Designing a minibinder for hydroxyisourate hydrolase

The target is hydroxyisourate hydrolase from Rhodobacterales.

Target sequence: MESKTIRFSIHILDGTTGEHAGGVPVELHRVGAHGGREFLSHCVTDTGGRAAVELPACTRLDVVIQSGARFAGNAPAAVTTQAVTLHVALPDGARGVHLPTVIAPNCSSLCWLEAGT

Starting binder: SERFLVQFNKIGNSYLIIAYAEDGRELIRDITSSTEYSKNFEYKGEIYRLSIIVKEEDGNIELYMEVQRQ

Every structure and every effect on binding described here is computed, not measured.

1. What do R3->V, F4->Y and E62->N in the binder do to the strength of the complex? Nothing notable is predicted, so the starting design remains the current lead. V3 keeps the arginine's contact with target W112 but not E114. Y4 loses a backbone hydrogen bond to target L113, and N62 gives up a salt bridge to target R37. The binder shifts, and its I61 and L63 form new backbone bonds with target T80, Q82 and A83, which may offset the losses.

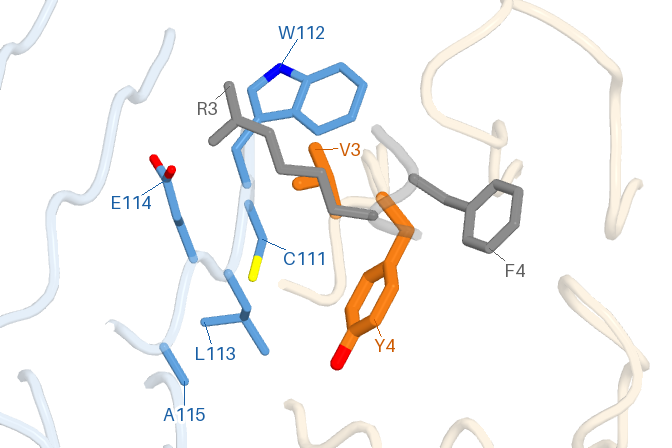
F4->Y and R3->V beside target C111 to A115, with old side chains gray, new ones orange and target residues blue. Throughout, dashed lines are the polar contacts of just the one model drawn; some don't hold up in repeat predictions, and the text doesn't count them.

2. Would M65->P and Q68->L strengthen the binder's grip? Yes, the modelled grip tightens, and this becomes the current lead. Both positions lie in the binder's sixth strand and keep their partners, 65 against target L113 and 68 against target G116, while binder Y64 loses a hydrogen bond to target H87. These contacts do not explain the gain. Proline's rigidity or leucine's nonpolar surface might contribute.

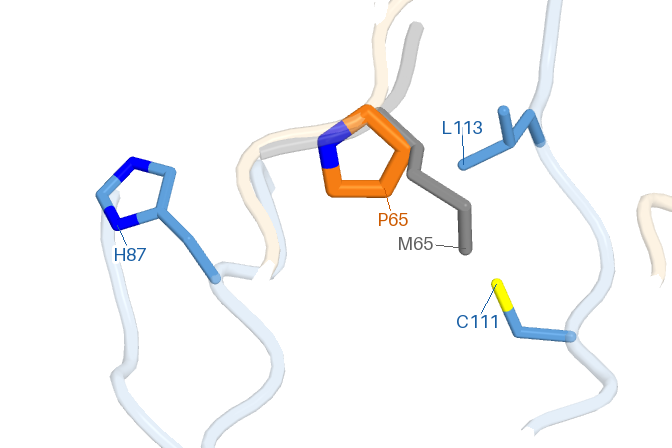
M65->P with target H87, C111 and L113.

3. Compare the variant carrying F4->V and Q7->N with the current lead: which binds more tightly? Neither, as far as the prediction can tell, and the lead stays. In the binder's first strand, V4 preserves the backbone hydrogen bond to target L113, and N7 rests on target L110 as glutamine did. Backbone pairing needs no aromatic ring, which may be why the smaller valine serves.

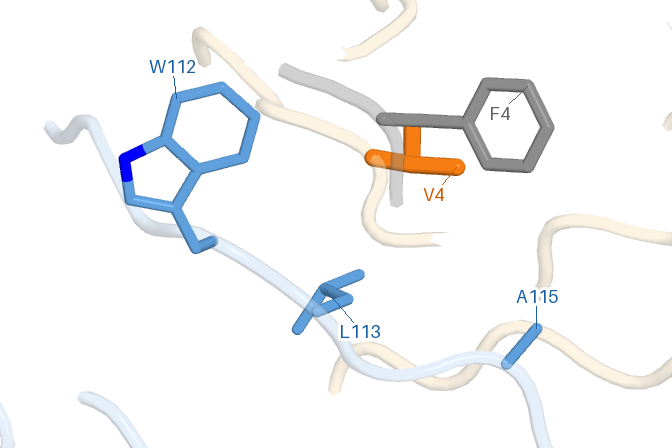
F4->V with target W112, L113 and A115.

4. Do Q7->V and L63->K reduce binding? Yes, predicted binding falls sharply, and both are discarded. Binder Q7 lay against target L110, while L63 nestled against target V84 and L86 and made backbone bonds to T85 and H87. The variant cannot be placed reliably, so its contacts are unknown. Putting a charge among those nonpolar side chains is the likelier problem, though it is not tested alone.

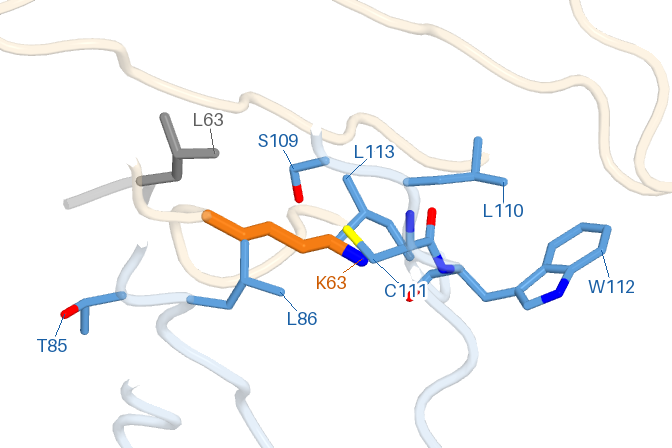
L63->K laid onto the earlier pose, with target T85, L86 and S109 to L113.

5. What do R3->K and L50->E do to the strength of the complex? Little changes in the computed result, and neither is kept. K3 retains a positive charge beside target E114 but loses arginine's contact with target W112. Position 50, in the binder's fifth strand, only grazes target L113 with either side chain, which may be why a charge is tolerated there.

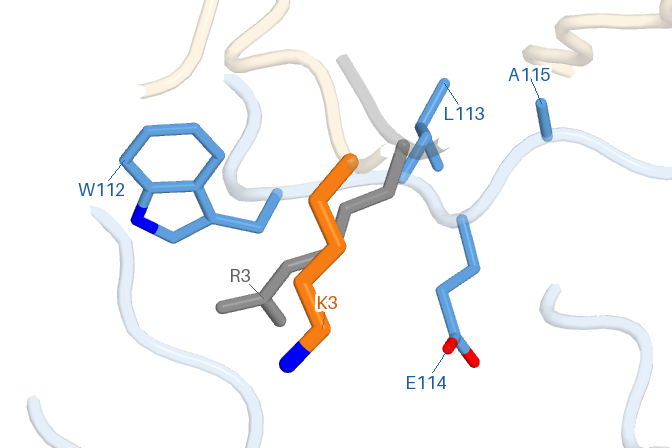
R3->K with target W112 to A115.

6. Would L5->W and F8->V strengthen the grip? No, it is expected to stay roughly where it was, so the current lead stands. The large W5 reaches target P100 and still meets L110 and W112, but loses C111. V8 keeps its backbone bond to target S109 while giving up the ring's contact with C107. Binder R3 also gains a salt bridge to target E114. The gains and losses may simply cancel.

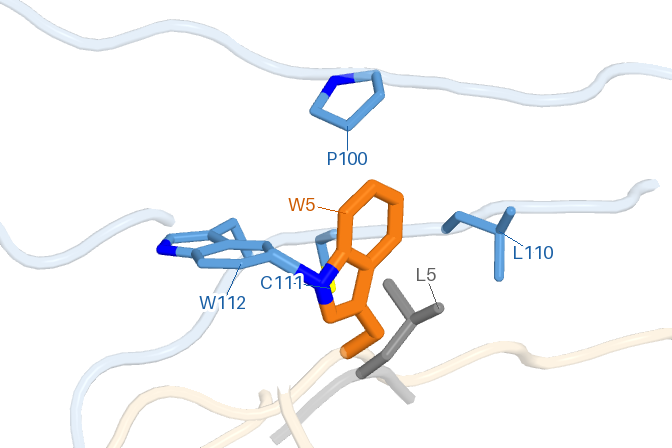
L5->W with target P100, L110, C111 and W112.

7. Which binds more tightly, the variant with V6->L and E66->F or the current lead? The lead does, by a wide predicted margin, and it stays. Binder V6 paired its backbone with target C111 and leaned on L113, which binder E66 only brushed. No trustworthy pose emerges for the variant. Valine suits a strand well, and leucine might crowd this spot, but the added phenylalanine could also be responsible.

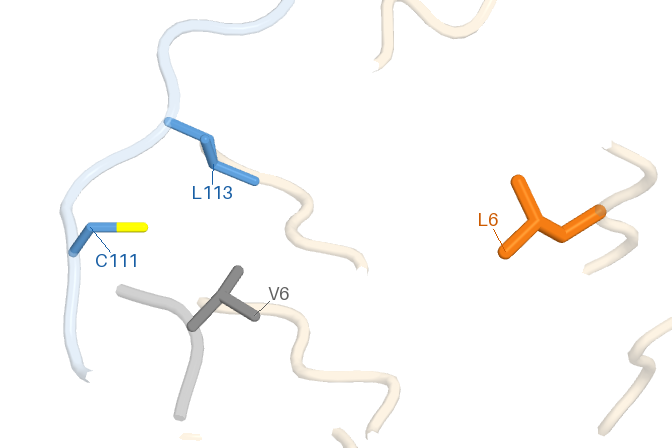
V6->L laid onto the earlier pose, with target C111 and L113.

8. Do S1->T, E2->D and R69->I reduce binding? Yes, the model predicts a large reduction, and all are dropped. They lie at the binder's two ends, where S1 skimmed target E114 and A115, and E2 and R69 made backbone bonds to target A115 and G116, respectively. The variant's placement is uncertain, and the old contacts do not explain so large a loss.

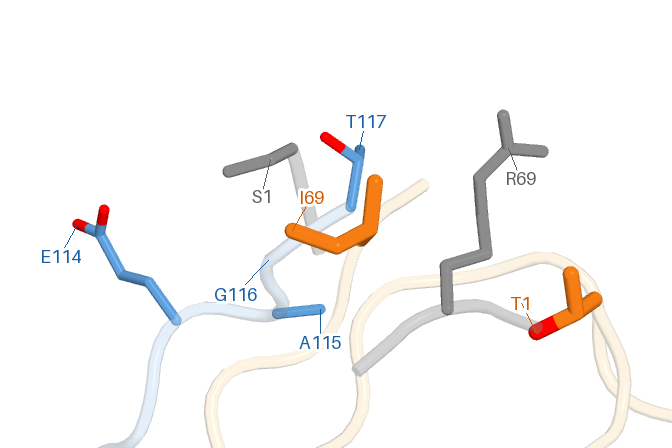
R69->I and S1->T laid onto the earlier pose, with target E114 to T117.

9. What does E62->D do to the strength of the complex? It strengthens the predicted complex, giving a new current lead. In the previous lead, binder E62 merely rested on target T85. D62 instead lies against target H87 and hydrogen-bonds to it. Here a single substitution can take the credit: the charge is unchanged, so the shorter side chain probably places its carboxylate better for the histidine.

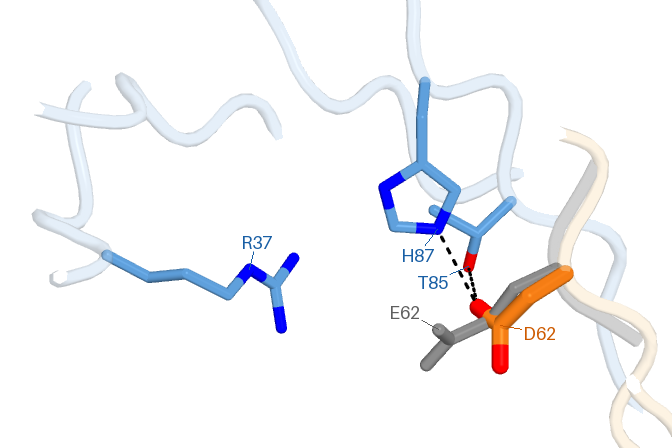
E62->D with target R37, T85 and H87.

10. Would Q7->E and N60->L strengthen the grip? Yes, binding is predicted to improve, and both enter the current lead. Binder E7 sits against target L110 just as glutamine did, and L60, like the asparagine before it, has only a glancing contact with target Q82 and A83. With no new interaction to point to, the cause remains open.

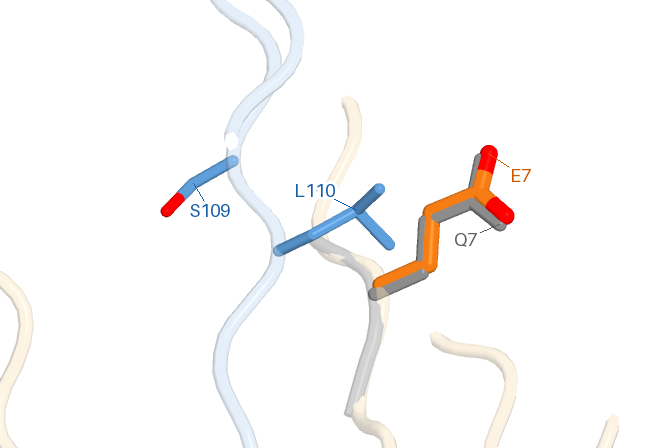
Q7->E with target S109 and L110.

11. Compare the variant carrying R3->L, E7->R and L60->M with the current lead: which binds more tightly? The prediction strongly favors the lead, which is retained. L3 still meets target W112 and E114, R7 still meets target L110, and M60 sits more fully against target Q82 and A83. Binder D62, however, leaves target H87 and hydrogen-bonds to T85. That move may be costly, as may removing the positive charge near target E114 or reversing the charge at binder position 7.

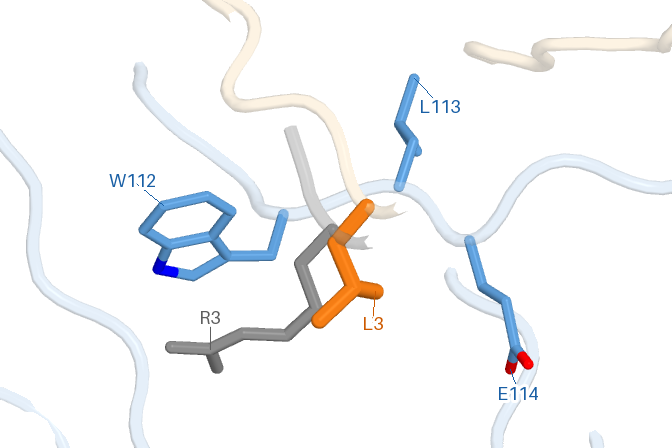
R3->L with target W112, L113 and E114.

12. Do E2->V, I61->L and L63->I reduce binding? No, predicted binding rises greatly, and this becomes the current lead. L61 trades side-chain contacts with target T81 and C107 for V84, while I63 lets go of V84 and keeps L86. Both preserve their backbone bonds. The pose also shifts, with the binder's first strand advancing by one target residue: position 2 now bonds to the backbone of target G116 instead of A115, and F4 to E114 instead of L113. Binder F4 also gains contact with target G116, and L5 with L113, while R3 leaves W112 and E114. This new register, or alignment of the strands, may fit better, but no one substitution can be credited.

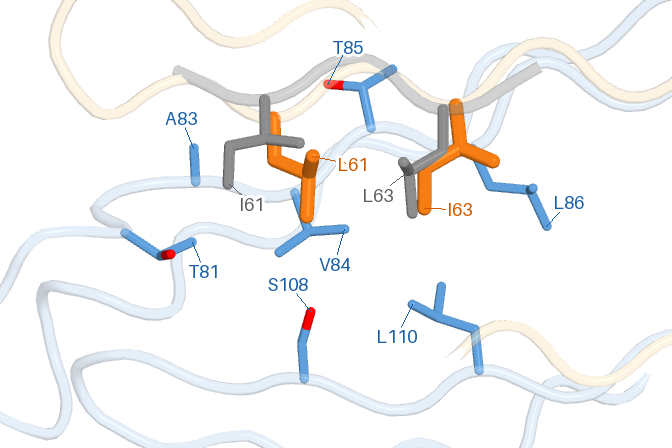
L63->I and I61->L with target T81, A83 to L86, S108 and L110.

13. What does L68->E do to the strength of the complex? Nothing notable is computed, and leucine stays. Binder L68 rests on T117, the target's last residue, whereas glutamate hardly reaches it. Since this substitution comes alone, that peripheral contact seems to contribute little.

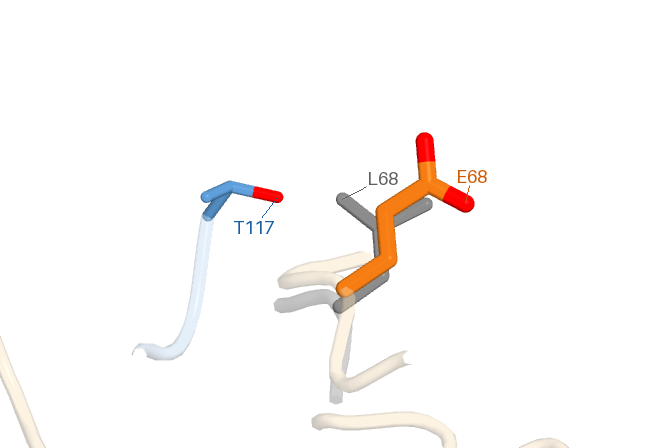
L68->E with target T117.

14. Would G12->I, L68->Y and R69->N strengthen the grip? No, the modelled grip is far weaker, and none is carried forward. Binder G12 sat in a loop just within reach of target N106 and C107, L68 lay on target T117, and R69 grazed it. The variant has no dependable pose. Glycine can adopt backbone shapes that isoleucine resists, so the loop may be strained, though the other substitutions cannot be cleared.

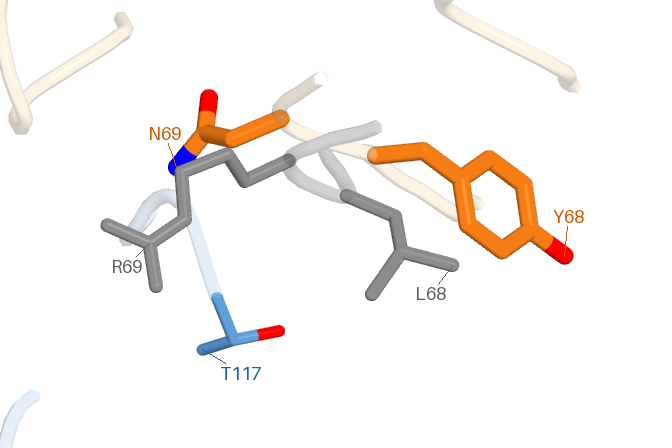
L68->Y and R69->N laid onto the earlier pose, with target T117.

15. Which binds more tightly, the E7->A variant or the current lead? They look equivalent in the prediction, so glutamate stays. Binder E7 now only skirts target S109, L110 and C111, while alanine's methyl group settles against C111. In this pose, position 7 apparently needs neither a negative charge nor a long side chain.

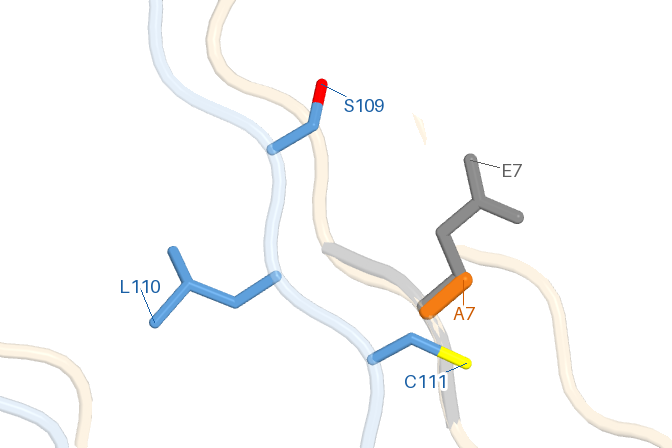
E7->A with target S109, L110 and C111.

16. Do K10->R, G12->K and Y64->F reduce binding? Yes, a steep drop is predicted, and the current lead holds. R10 loses the backbone bond to target S108, and K12 finds no lasting partner. F64 still lies on target H87 but lacks the hydroxyl with which tyrosine could hydrogen-bond to it. Binder V2 and F4 also return to their earlier backbone partners, target A115 and L113. That slip in register may account for much of the loss.

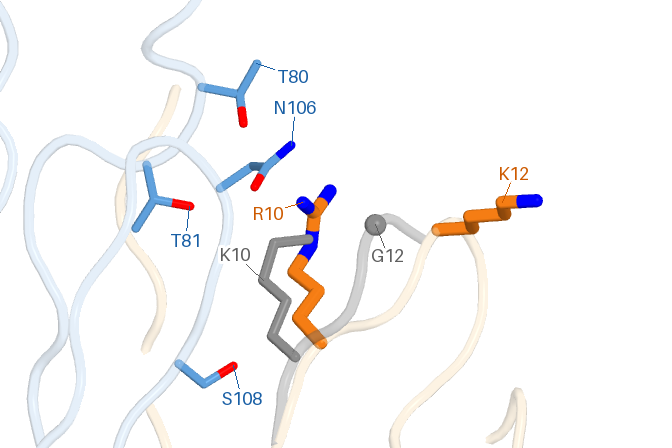
K10->R and G12->K with target T80, T81, N106 and S108.

17. What do F8->Y, I63->T and Y64->W do to the strength of the complex? They weaken it greatly in the model and are not kept. Binder F8 paired with the backbone of target L110 and rested on W112, whereas Y8 pairs with S109 as the pose shifts toward the earlier register. T63 keeps its backbone bonds and adds a hydrogen bond to target T85, but loses the nonpolar contact with L86. W64 touches target H87 without hydrogen-bonding to it. The new polar contacts seem a poor exchange for what is lost.

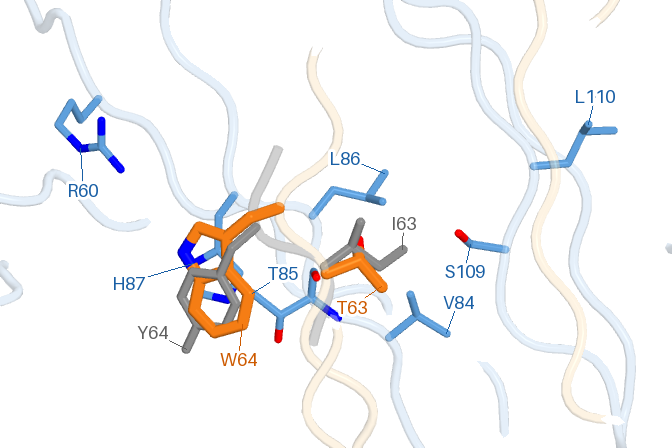
I63->T and Y64->W with target V84 to H87, S109 and L110.

The best design overall comes from trial 12 and carries E2->V, Q7->E, N60->L, I61->L, E62->D, L63->I, M65->P and Q68->L. It is predicted to bind far better than the starting design, with a confidently modelled interface.

Final binder: SVRFLVEFNKIGNSYLIIAYAEDGRELIRDITSSTEYSKNFEYKGEIYRLSIIVKEEDGLLDIYPEVLRQ

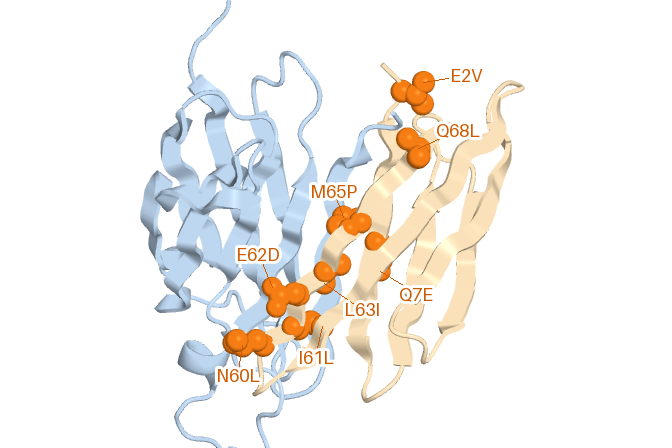
The whole final complex, with the target pale blue, the binder pale orange and side chains that differ from the start as orange spheres.

What does this target want from a binder? The predictions favor backbone pairing along two of its strands. Binder V2, F4, V6, F8 and K10 pair with target G116, E114, W112, L110 and S108, respectively, while binder G59, L61 and I63 pair with the stretch from target Q82 to H87.

Between those strands, the favored side chains are nonpolar: binder L61 against target V84, I63 and P65 against L86, L5 along C111 to L113, and V6, F8 and P65 around W112. Target H87 appears to suit hydrogen-bonding partners, a short aspartate at binder position 62 and a tyrosine at 64. Binder positions 7 and 68 are more forgiving, accepting alanine and glutamate, respectively.

The predictions argue for avoiding charged or polar side chains at binder position 63, replacements for G12, and changes that pull the first strand back to its earlier register. Those warnings remain inferences, because each comes from substitutions made together.